This tutorial follows a nanobody, a single-domain antibody of 122 residues, as mutations were tried against the dTTP/UTP pyrophosphatase from Oscillospiraceae, an enzyme that cleaves dTTP and UTP and releases pyrophosphate. The structures and the verdicts alike were computed, and no laboratory experiment stands behind them.

Target sequence: MELILASGSPRRRQLLELYIKDFTVCASDFDEKAVQADTPEQLVEALARGKCLAVAGDHPDCLVVGSDTVVEVDGQVLGKPQDAEDAKRMLRALSGRTHAVHTGVCVSGGGRTESFVDSCKVRFFPLDEEEIERYTATAEPYDKAGAYAIQGRAALWLDRLEGDYYTIMGLPISRTARLIASFLAEKGGKR

Starting design: QVQLQESGGGLVQAGGSLRLSCAASGTDISLDSMGWYRQAPGKEREFVATIDYDGDTVYADSVKGRFTISRDNAKNTVYLQMNSLKPEDTAVYYCAVYPEIPPPGTPQYEYWGQGTQVTVSS

Structure prediction before any mutation:
């Protein structure tokens, strides 16, 4: 059974390659704006399922993996900033506090679909306005949910993580690999 | 080594148009976030526009509706189409790239071009 990653994210591709190198990338046309949910966890799982199933519909003989990631503080989802002022607003909201990063994962194949959500708590030191100004003058924040990249300059703000670092990176690869393995085992016990 | 080369700047009358180009080497821009920034004399560098690997764009409020960022992955080049130019748009324009996967042996870091001057006369 051929494996498809239903995500254009280079980071998710790199993470999946830790487990399996032979797969195809196929970006989804799924309408993410149409998704409604009561909680950030439900939202990110629905988005991951939507991306996964949209690609699976076009590839019925394949195993498809979809994923989505959101940054959340006080129940409010933070998307990509619309400009520098929006980036500053987001960073002020995260400053000196614990927020959550939620990643949904969905696997579909052989008439089976399963999904889960993994969450990581991220605590930042207090950020002063000068730090925020310097950061938002870089290229780092503008394509990232929550206006930051933990693997980049924002690493200097990290006080503590509780959970899976790879959830922040966009794919909780250890749990994802185990789920994929359970689908592959059903197809004839090949390892 | 990531290298960026801007071109297309120049002198233009208010209301005119220019198209800036940024040719990249040492990285595959189809996997990266690319952006334009500008610095007017005596001012801090400011964000203008970005385009990410999915093609999603973000613009500064001051340029929305007038500027369009785009890219040509086959040429490894990003563009900034600037229409309805105003004297306030006068600045050195810089291209920047944020590689999702940094080149081996380098930190997770953005890279900048040398800049191209845009001057808008009234």
């Amino acid at each position: 059974m051929e494996l498809i990653l239903a995500s254009g994210s280079p980071r998710r591709r790199q993470l999946l390659e830790l487990y399996i190198k032979d797969f195809t990338v196929c970006a989804s046309d799924f309408d993410e704006k149409a998704v409604q949910a009561d909680t950030p966890e439900q939202l990110v799982e629905a988005l991951a399922r939507g991306k996964c199933l949209a690609v699976a519909g076009d590839h019925p003989d394949c195993l498809v993996v979809g994923s989505d990631t959101v940054v959340e503080v006080d129940g409010q989802v933070l998307g990509k900033p619309q400009d520098a002022e929006d980036a500053k607003r987001m960073l002020r909201a995260l400053s000196g506090r614990t927020h959550a990063v939620h990643t949904g994962v969905c696997v579909s194949g052989g008439g089976r679909t399963e999904s889960f959500v993994d969450s990581c708590k991220v605590r930042f030191f207090p950020l002063d306005e000068e730090e925020i100004e310097r950061y938002t003058a870089t290229a780092e924040p503008y394509d990232k949910a929550g206006a930051y990249a933990i693997q980049g300059r924002a690493a200097l703000w990290l006080d503590r993580l509780e959970g899976d670092y790879y959830t922040i990176m966009g794919l909780p690869i250890s749990r994802t690999a185990r789920l994929i393995a359970s689908f592959l085992a059903e197809k004839g016990g090949k390892r | 080594q990531v290298q960026l080369q801007e071109s297309g700047g120049g002198l233009v009358q208010a209301g005119g148009s220019l198209r800036l180009s940024c040719a990249a080497s040492g990285t595959d821009i189809s996997l990266d976030s690319m952006g334009w920034y500008r610095q007017a004399p005596g001012k801090e560098r400011e964000f203008v526009a970005t385009i990410d690997y999915d093609g999603d764009t973000v613009y500064a409020d001051s340029v929305k509706g007038r500027f369009t960022i785009s890219r040509d992955n086959a040429k490894n080049t990003v563009y900034l189409q600037m229409n309805s130019l105003k004297p306030e748009d006068t600045a050195v324009y810089y291209c920047a790239v944020y590689p999702e996967i940094p080149p081996p042996g380098t930190p997770q870091y953005e890279y900048w071009g040398q800049g191209t001057q845009v001057t808008v006369s009234s």

Residues are numbered sequentially along each chain, so the nanobody numbers do not follow an antibody scheme. In the starting model, the binder lay across a target surface built from helices and the loops between them. Leu31 in CDR1 and Tyr53 in CDR2 both met the target's Pro10, and Tyr53 also covered Gly8 and Ser9. Ser33 in CDR1 hydrogen-bonded to the target's Asp143. Two CDR2 acids, Asp52 and Asp56, formed salt bridges with the target's Lys80. The long CDR3 supplied the rest: Tyr98 lay against Glu140, Glu100 paired with Lys144, Ile101 rested on Pro10 and Gln14, Gln108 met Gln151 and Gly152, and Glu110 paired with Arg153. This design was the first parent sequence, and each mutant was compared with whichever parent was current.

The first mutant carried Y53G, in CDR2. It ranked far worse than the parent sequence. Tyr53 had covered the target's Gly8, Ser9 and Pro10, while the glycine mutant gave no pose reliable enough to read. Glycine has no side chain to replace the lost aromatic surface, which probably explains the fall. The parent stayed unchanged.

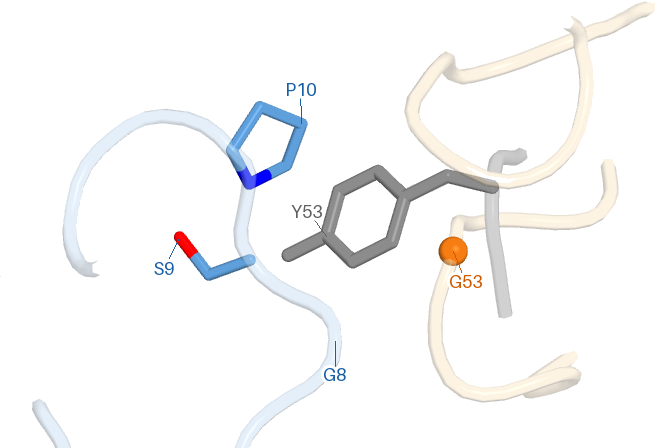
Close-up of Y53G, with the old side chain in gray, the new one in orange and the target's Gly8, Ser9 and Pro10 in blue. Throughout, dashed lines are the polar contacts of just the one model drawn; the discussion ignores those that don't recur across predictions.

Next came Y98F, in CDR3. This mutant underperformed the parent sequence in silico by a wide margin. Tyr98 had rested against the target's Glu140, and the phenylalanine version could not be placed with confidence. Phenylalanine keeps the ring but lacks the hydroxyl, so the likely loss was a polar group beside an acidic residue. The mutation was not kept.

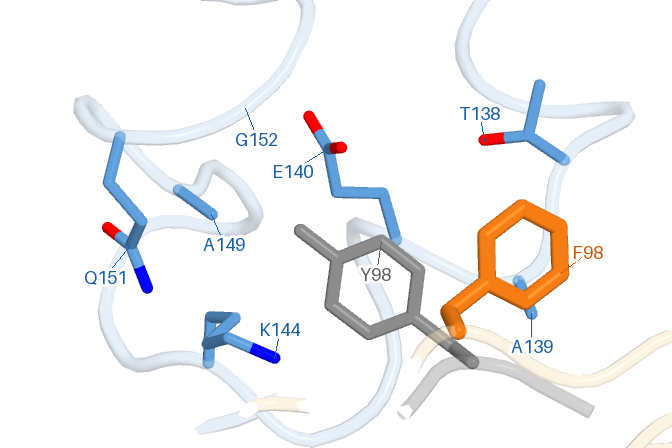
Close-up of Y98F, with the target's Thr138, Ala139, Glu140, Lys144, Ala149, Gln151 and Gly152.

A double mutant, Y53F/E100Y, joined a CDR2 mutation to one in CDR3. It came out far behind in the prediction. In the parent sequence, Tyr53 covered Gly8, Ser9 and Pro10, while Glu100 touched Pro10 and paired with the target's Lys144, despite lying near the like-charged Asp143. Neither new side chain had a dependable pose. Losing the negative charge opposite Lys144 may have hurt, but the two mutations cannot be separated. The parent stayed as it was.

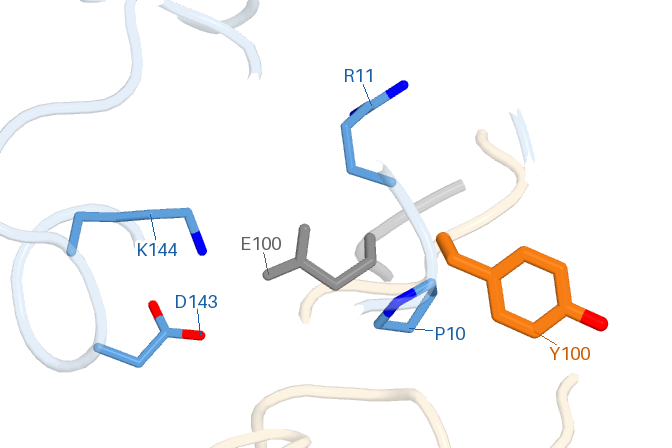
Close-up of E100Y, with the variant laid onto the earlier design's pose and the target's Pro10, Arg11, Asp143 and Lys144 shown.

The mutant D52E/V58R changed two CDR2 positions. Predicted binding was improved, and both mutations passed into the new parent sequence. Glu52 kept the salt bridge with the target's Lys80 and the contact with Asp143, and now also lay against Lys80. Val58 had made only slight contact with the target; Arg58 hydrogen-bonded to the backbone of Pro81 and Tyr142, though it sat near the like-charged Lys80. Trp112, a framework residue, also gained contact with Thr138. The added polar reach of arginine is a plausible source of the gain, but the pair was tested together.

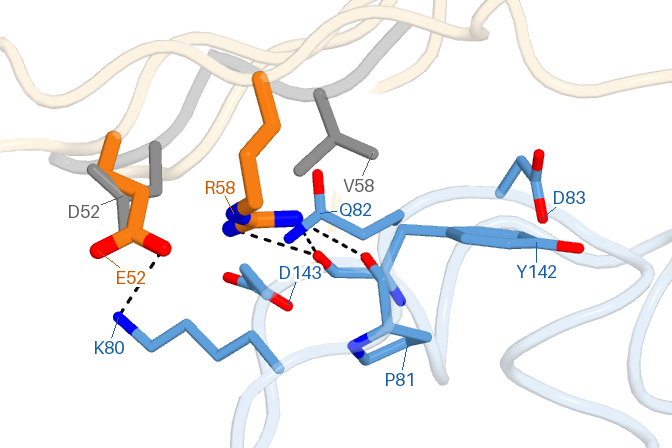
Close-up of D52E and V58R, with the target's Lys80, Pro81, Gln82, Asp83, Tyr142 and Asp143.

Y53G returned on this new background, joined by Y109H in CDR3. The mutant ranked far worse. Tyr53 still covered Gly8, Ser9 and Pro10 in the parent sequence, whereas Tyr109 made only marginal contact with the target's Arg153. No trustworthy pose emerged for either replacement. Removing the larger contact at position 53 is the likelier cause, in keeping with the earlier Y53G result, though the histidine's share is unknown. Neither mutation was retained.

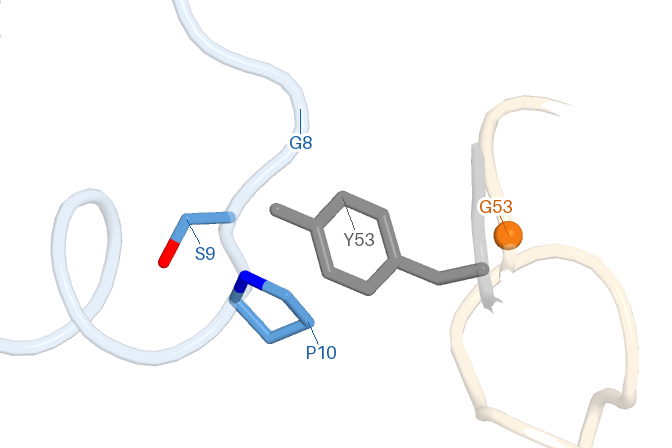
Close-up of Y53G on the newer background, with the target's Gly8, Ser9 and Pro10.

In E100D/Y109W, both mutations fell in CDR3. Predicted binding was strongly reduced. Glu100 had touched the target's Pro10 and made a backbone hydrogen bond to Arg11, while Tyr109 only grazed Arg153. The model could not settle either new residue. Aspartate keeps the charge but is shorter, so reach may have mattered; tryptophan's bulk could equally be to blame. The parent sequence was unchanged.

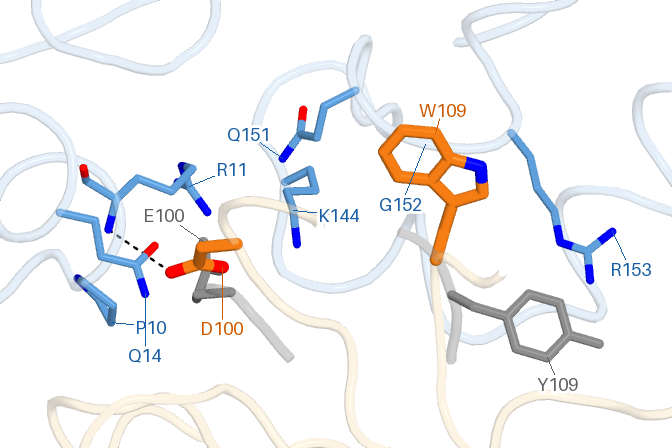
Close-up of E100D and Y109W, with the target's Pro10, Arg11, Gln14, Lys144, Gln151, Gly152 and Arg153.

Y98R/Y109K put two positive charges into CDR3. The mutant fell far behind the parent sequence in the prediction. Tyr98 had hydrogen-bonded to the target's Glu140 and also touched Lys144 and Ala149. Arg98 formed a salt bridge with Glu140 but lost those two neighbors, and Lys109 held no stable contact. Glu110 lost its salt bridge with Arg153, and Gln108 lost Gly152, while Glu100 gained a salt bridge with Arg11. A positive charge at 109 was probably unwelcome near Arg153, although the mutations were not tested apart. Both were dropped.

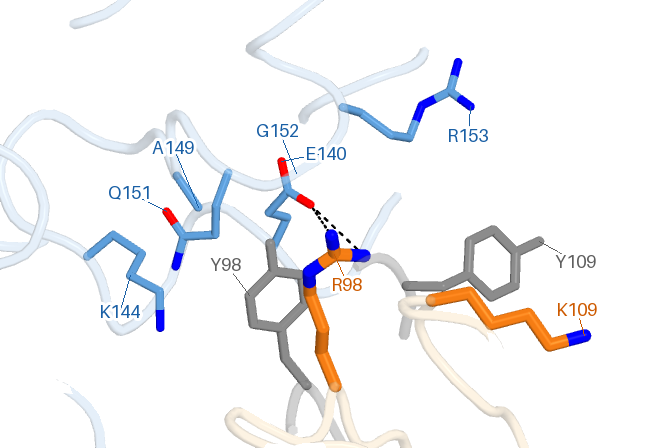
Close-up of Y98R and Y109K, with the target's Glu140, Lys144, Ala149, Gln151, Gly152 and Arg153.

I101D was a single CDR3 mutation. It ranked far worse. Ile101 had rested on the target's Gln14, but Asp101 found no lasting partner and the whole pose shifted. The backbone hydrogen bond from Glu100 to Arg11 and the contact between Gln108 and Gly152 both vanished. Replacing a greasy side chain with a charged one probably cost the loop its anchorage here. Isoleucine stayed in the parent sequence.

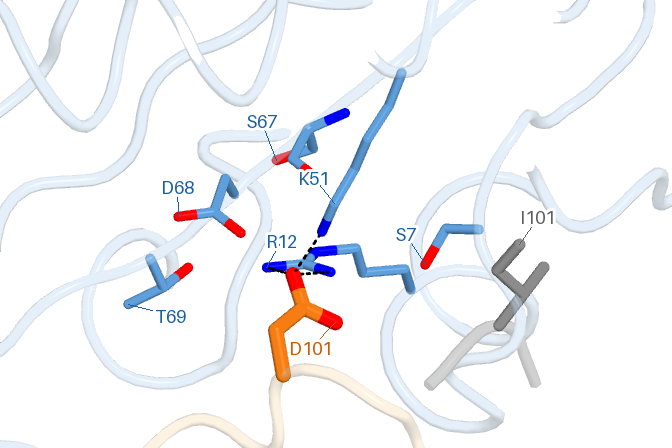
Close-up of I101D, with the old binder laid onto the new pose and the target's Ser7, Arg12, Lys51, Ser67, Asp68 and Thr69 shown.

The mutant Y53V/A96T paired a CDR2 mutation with one near the start of CDR3. It underperformed in silico, again by a large margin. Tyr53 had covered Gly8, Ser9 and Pro10, and Ala96 had come only lightly against the target's Ala139. Neither replacement could be positioned reliably. Valine is greasy but smaller than tyrosine and not aromatic, which may explain the loss, with threonine's part unresolved. The parent sequence did not change.

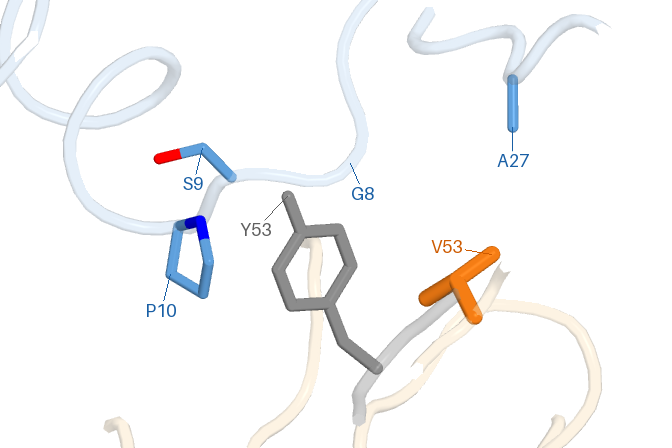
Close-up of Y53V, with the target's Gly8, Ser9, Pro10 and Ala27.

L31D was made in CDR1. It ranked better than the parent sequence and replaced it. Leu31 had rested on the target's Pro10; Asp31 kept that contact and added a salt bridge with Arg13. Glu100 also gained contact with Arg11. Because this mutation was tested alone, the gain belongs to it, and the new pairing of opposite charges is the likely reason.

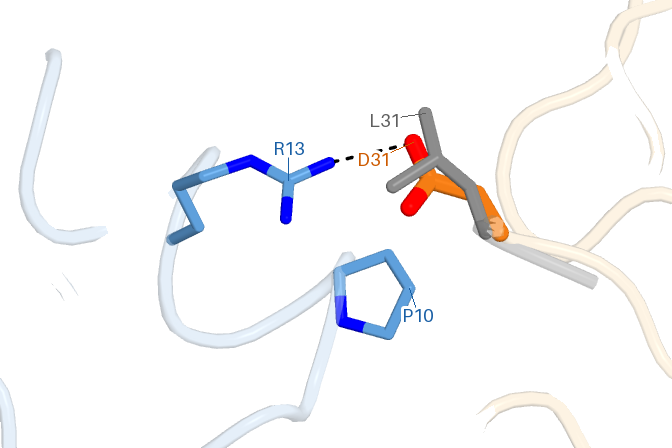
Close-up of L31D, with the target's Pro10 and Arg13.

D31E/R58H altered CDR1 and CDR2 together. The mutant ranked worse, though the drop was not among the large ones. Glu31 kept the salt bridge with Arg13 but lost contact with Pro10. His58 still touched Lys80 but no longer reached Gln82. Elsewhere, Phe47 lost Asp83 and Glu100 lost Arg11. Histidine is shorter than arginine, so a smaller contact area may have contributed, but the blame cannot be divided. Asp31 and Arg58 remained.

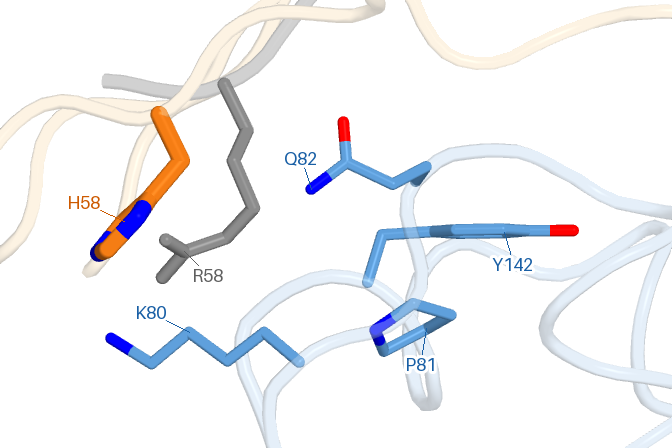
Close-up of R58H, with the target's Lys80, Pro81, Gln82 and Tyr142.

Y98E placed an acid in CDR3. Its predicted binding was greatly reduced. Tyr98 had hydrogen-bonded to the target's Glu140; Glu98 still lay against that residue, but now as a like charge. Glu100 lost its contact with Pro10 and its salt bridge with Lys144, and Gln108 lost its hydrogen bond to Arg11. Repulsion between the two acids is the simplest explanation. Tyrosine was kept.

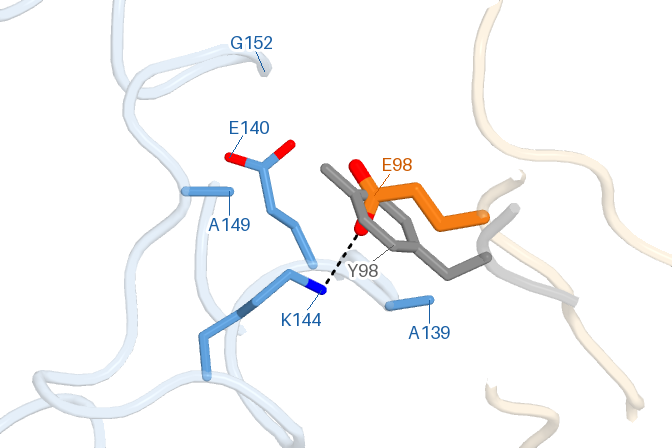
Close-up of Y98E, with the target's Ala139, Glu140, Lys144, Ala149 and Gly152.

T50L/R58K changed two CDR2 positions. Predicted binding was essentially unchanged, so the parent sequence stood. Thr50 had made only a slight contact with the target's Tyr142, while Leu50 lay against both Tyr142 and Asp143. Lys58 still covered Lys80 and Gln82 and added Pro81. Against these gains, Tyr98 lost its hydrogen bond to Glu140, and Gln108 lost contacts with Arg11 and Gly152. Gains and losses may have balanced, with the positive charge at 58 preserved.

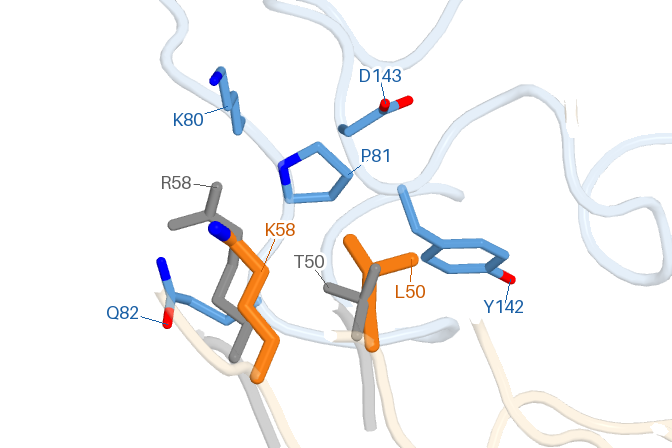
Close-up of T50L and R58K, with the target's Lys80, Pro81, Gln82, Tyr142 and Asp143.

E100H/Y109F was a CDR3 double mutant. It came out far behind. In the parent sequence, Glu100 met Pro10 and Arg11 and paired with Lys144, while Tyr109 lay at the edge of Arg153. The mutant adopted a different pose, in which His100 hydrogen-bonded to the target's Arg178 and Phe109 rested on Tyr19 and Ile20. Losing the acid that faced Lys144 may have helped release the original arrangement, but the two mutations cannot be told apart. Neither was adopted.

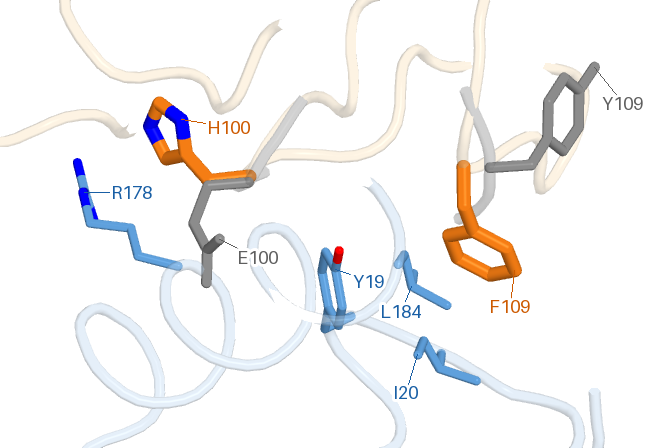
Close-up of E100H and Y109F, with the old binder laid onto the new pose and the target's Tyr19, Ile20, Arg178 and Leu184 shown.

P103L lay in the middle of CDR3. The mutant ranked far worse than the parent sequence. Pro103 had no stable contact with the target, and Leu103 actually gained one, with Leu18. Glu110 also gained a hydrogen bond to the backbone of Ala139, but Glu100 and Gln108 both lost their hydrogen bonds to Arg11. These changes do not fully account for so large a drop. Proline was retained.

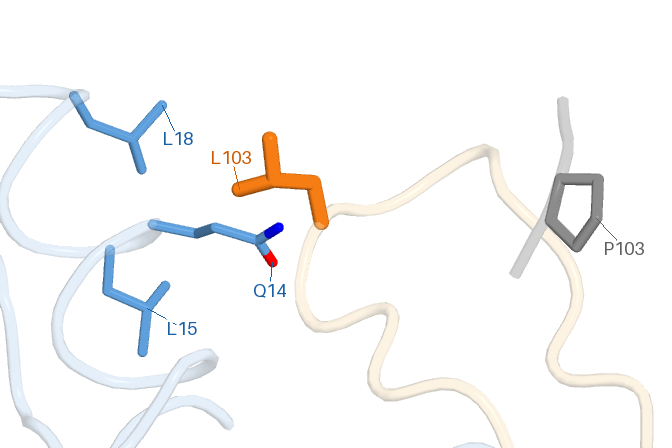
Close-up of P103L, with the old binder laid onto the new pose and the target's Gln14, Leu15 and Leu18 shown.

Y59E was made at the end of CDR2. It outperformed the parent sequence in silico and was carried forward. Tyr59 had only brushed the target's Gln82; in the mutant, the backbone of residue 59 hydrogen-bonded to Gln82, and the backbone of the neighboring Asp61 did the same with Asp83. The glutamate side chain itself had no recorded partner, so the contacts do not show why this acid was favored.

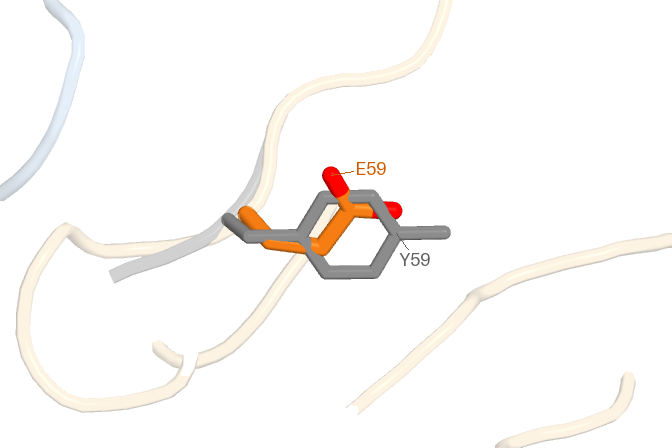
Close-up of Y59E, with no target residue close enough to be drawn.

The best design overall was therefore this mutant, which carried L31D, D52E, V58R and Y59E relative to the starting design. It ranked far better than the start, and its modelled interface was confident.

Final design: QVQLQESGGGLVQAGGSLRLSCAASGTDISDDSMGWYRQAPGKEREFVATIEYDGDTREADSVKGRFTISRDNAKNTVYLQMNSLKPEDTAVYYCAVYPEIPPPGTPQYEYWGQGTQVTVSS

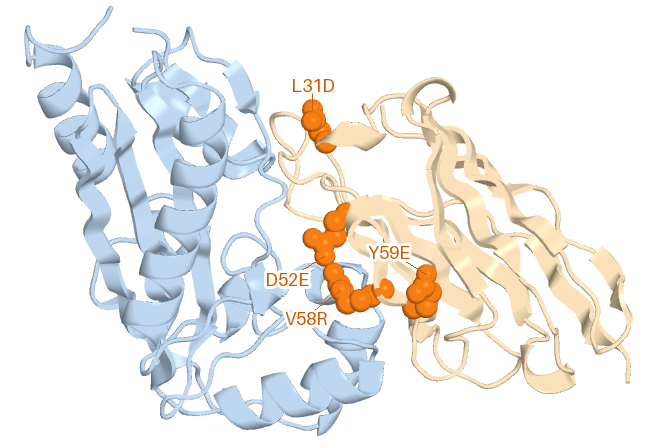
The whole final complex, with the target in pale blue, the binder in pale orange and the side chains that differ from the start shown as orange spheres.

Taken together, the predictions favor a binder that matches charges at the rim of this site and keeps its aromatic and greasy anchors. At position 31, they favor an acid facing the target's Arg13, with aspartate the safer choice because glutamate was tried only alongside another mutation. At 52, glutamate kept the pairing with Lys80, though its own benefit was never isolated. At 58, a long, positively charged side chain suits the surface around Pro81, Gln82 and Tyr142: lysine, tested with T50L, held level with arginine, while histidine appeared only in a weaker double mutant. Glutamate at 59 helped on its own, for reasons the contacts leave open.

Tyrosine is the choice to keep at 53, where it covers Gly8, Ser9 and Pro10. Glycine alone was heavily penalized, and phenylalanine and valine fared badly in combinations. Tyrosine also belongs at 98, beside Glu140; phenylalanine and glutamate each failed there alone, and arginine failed in a pair. Isoleucine at 101 should stay greasy, and Pro103 is best left alone even though it touches nothing steadily. Glu100, near Arg11 and Lys144, is best kept as well, as is Tyr109 near Arg153, but every replacement at these two positions came with a second mutation, so that advice is more tentative. What to avoid, above all, is trimming Tyr53, placing an acid against Glu140, or putting a charge where Ile101 sits.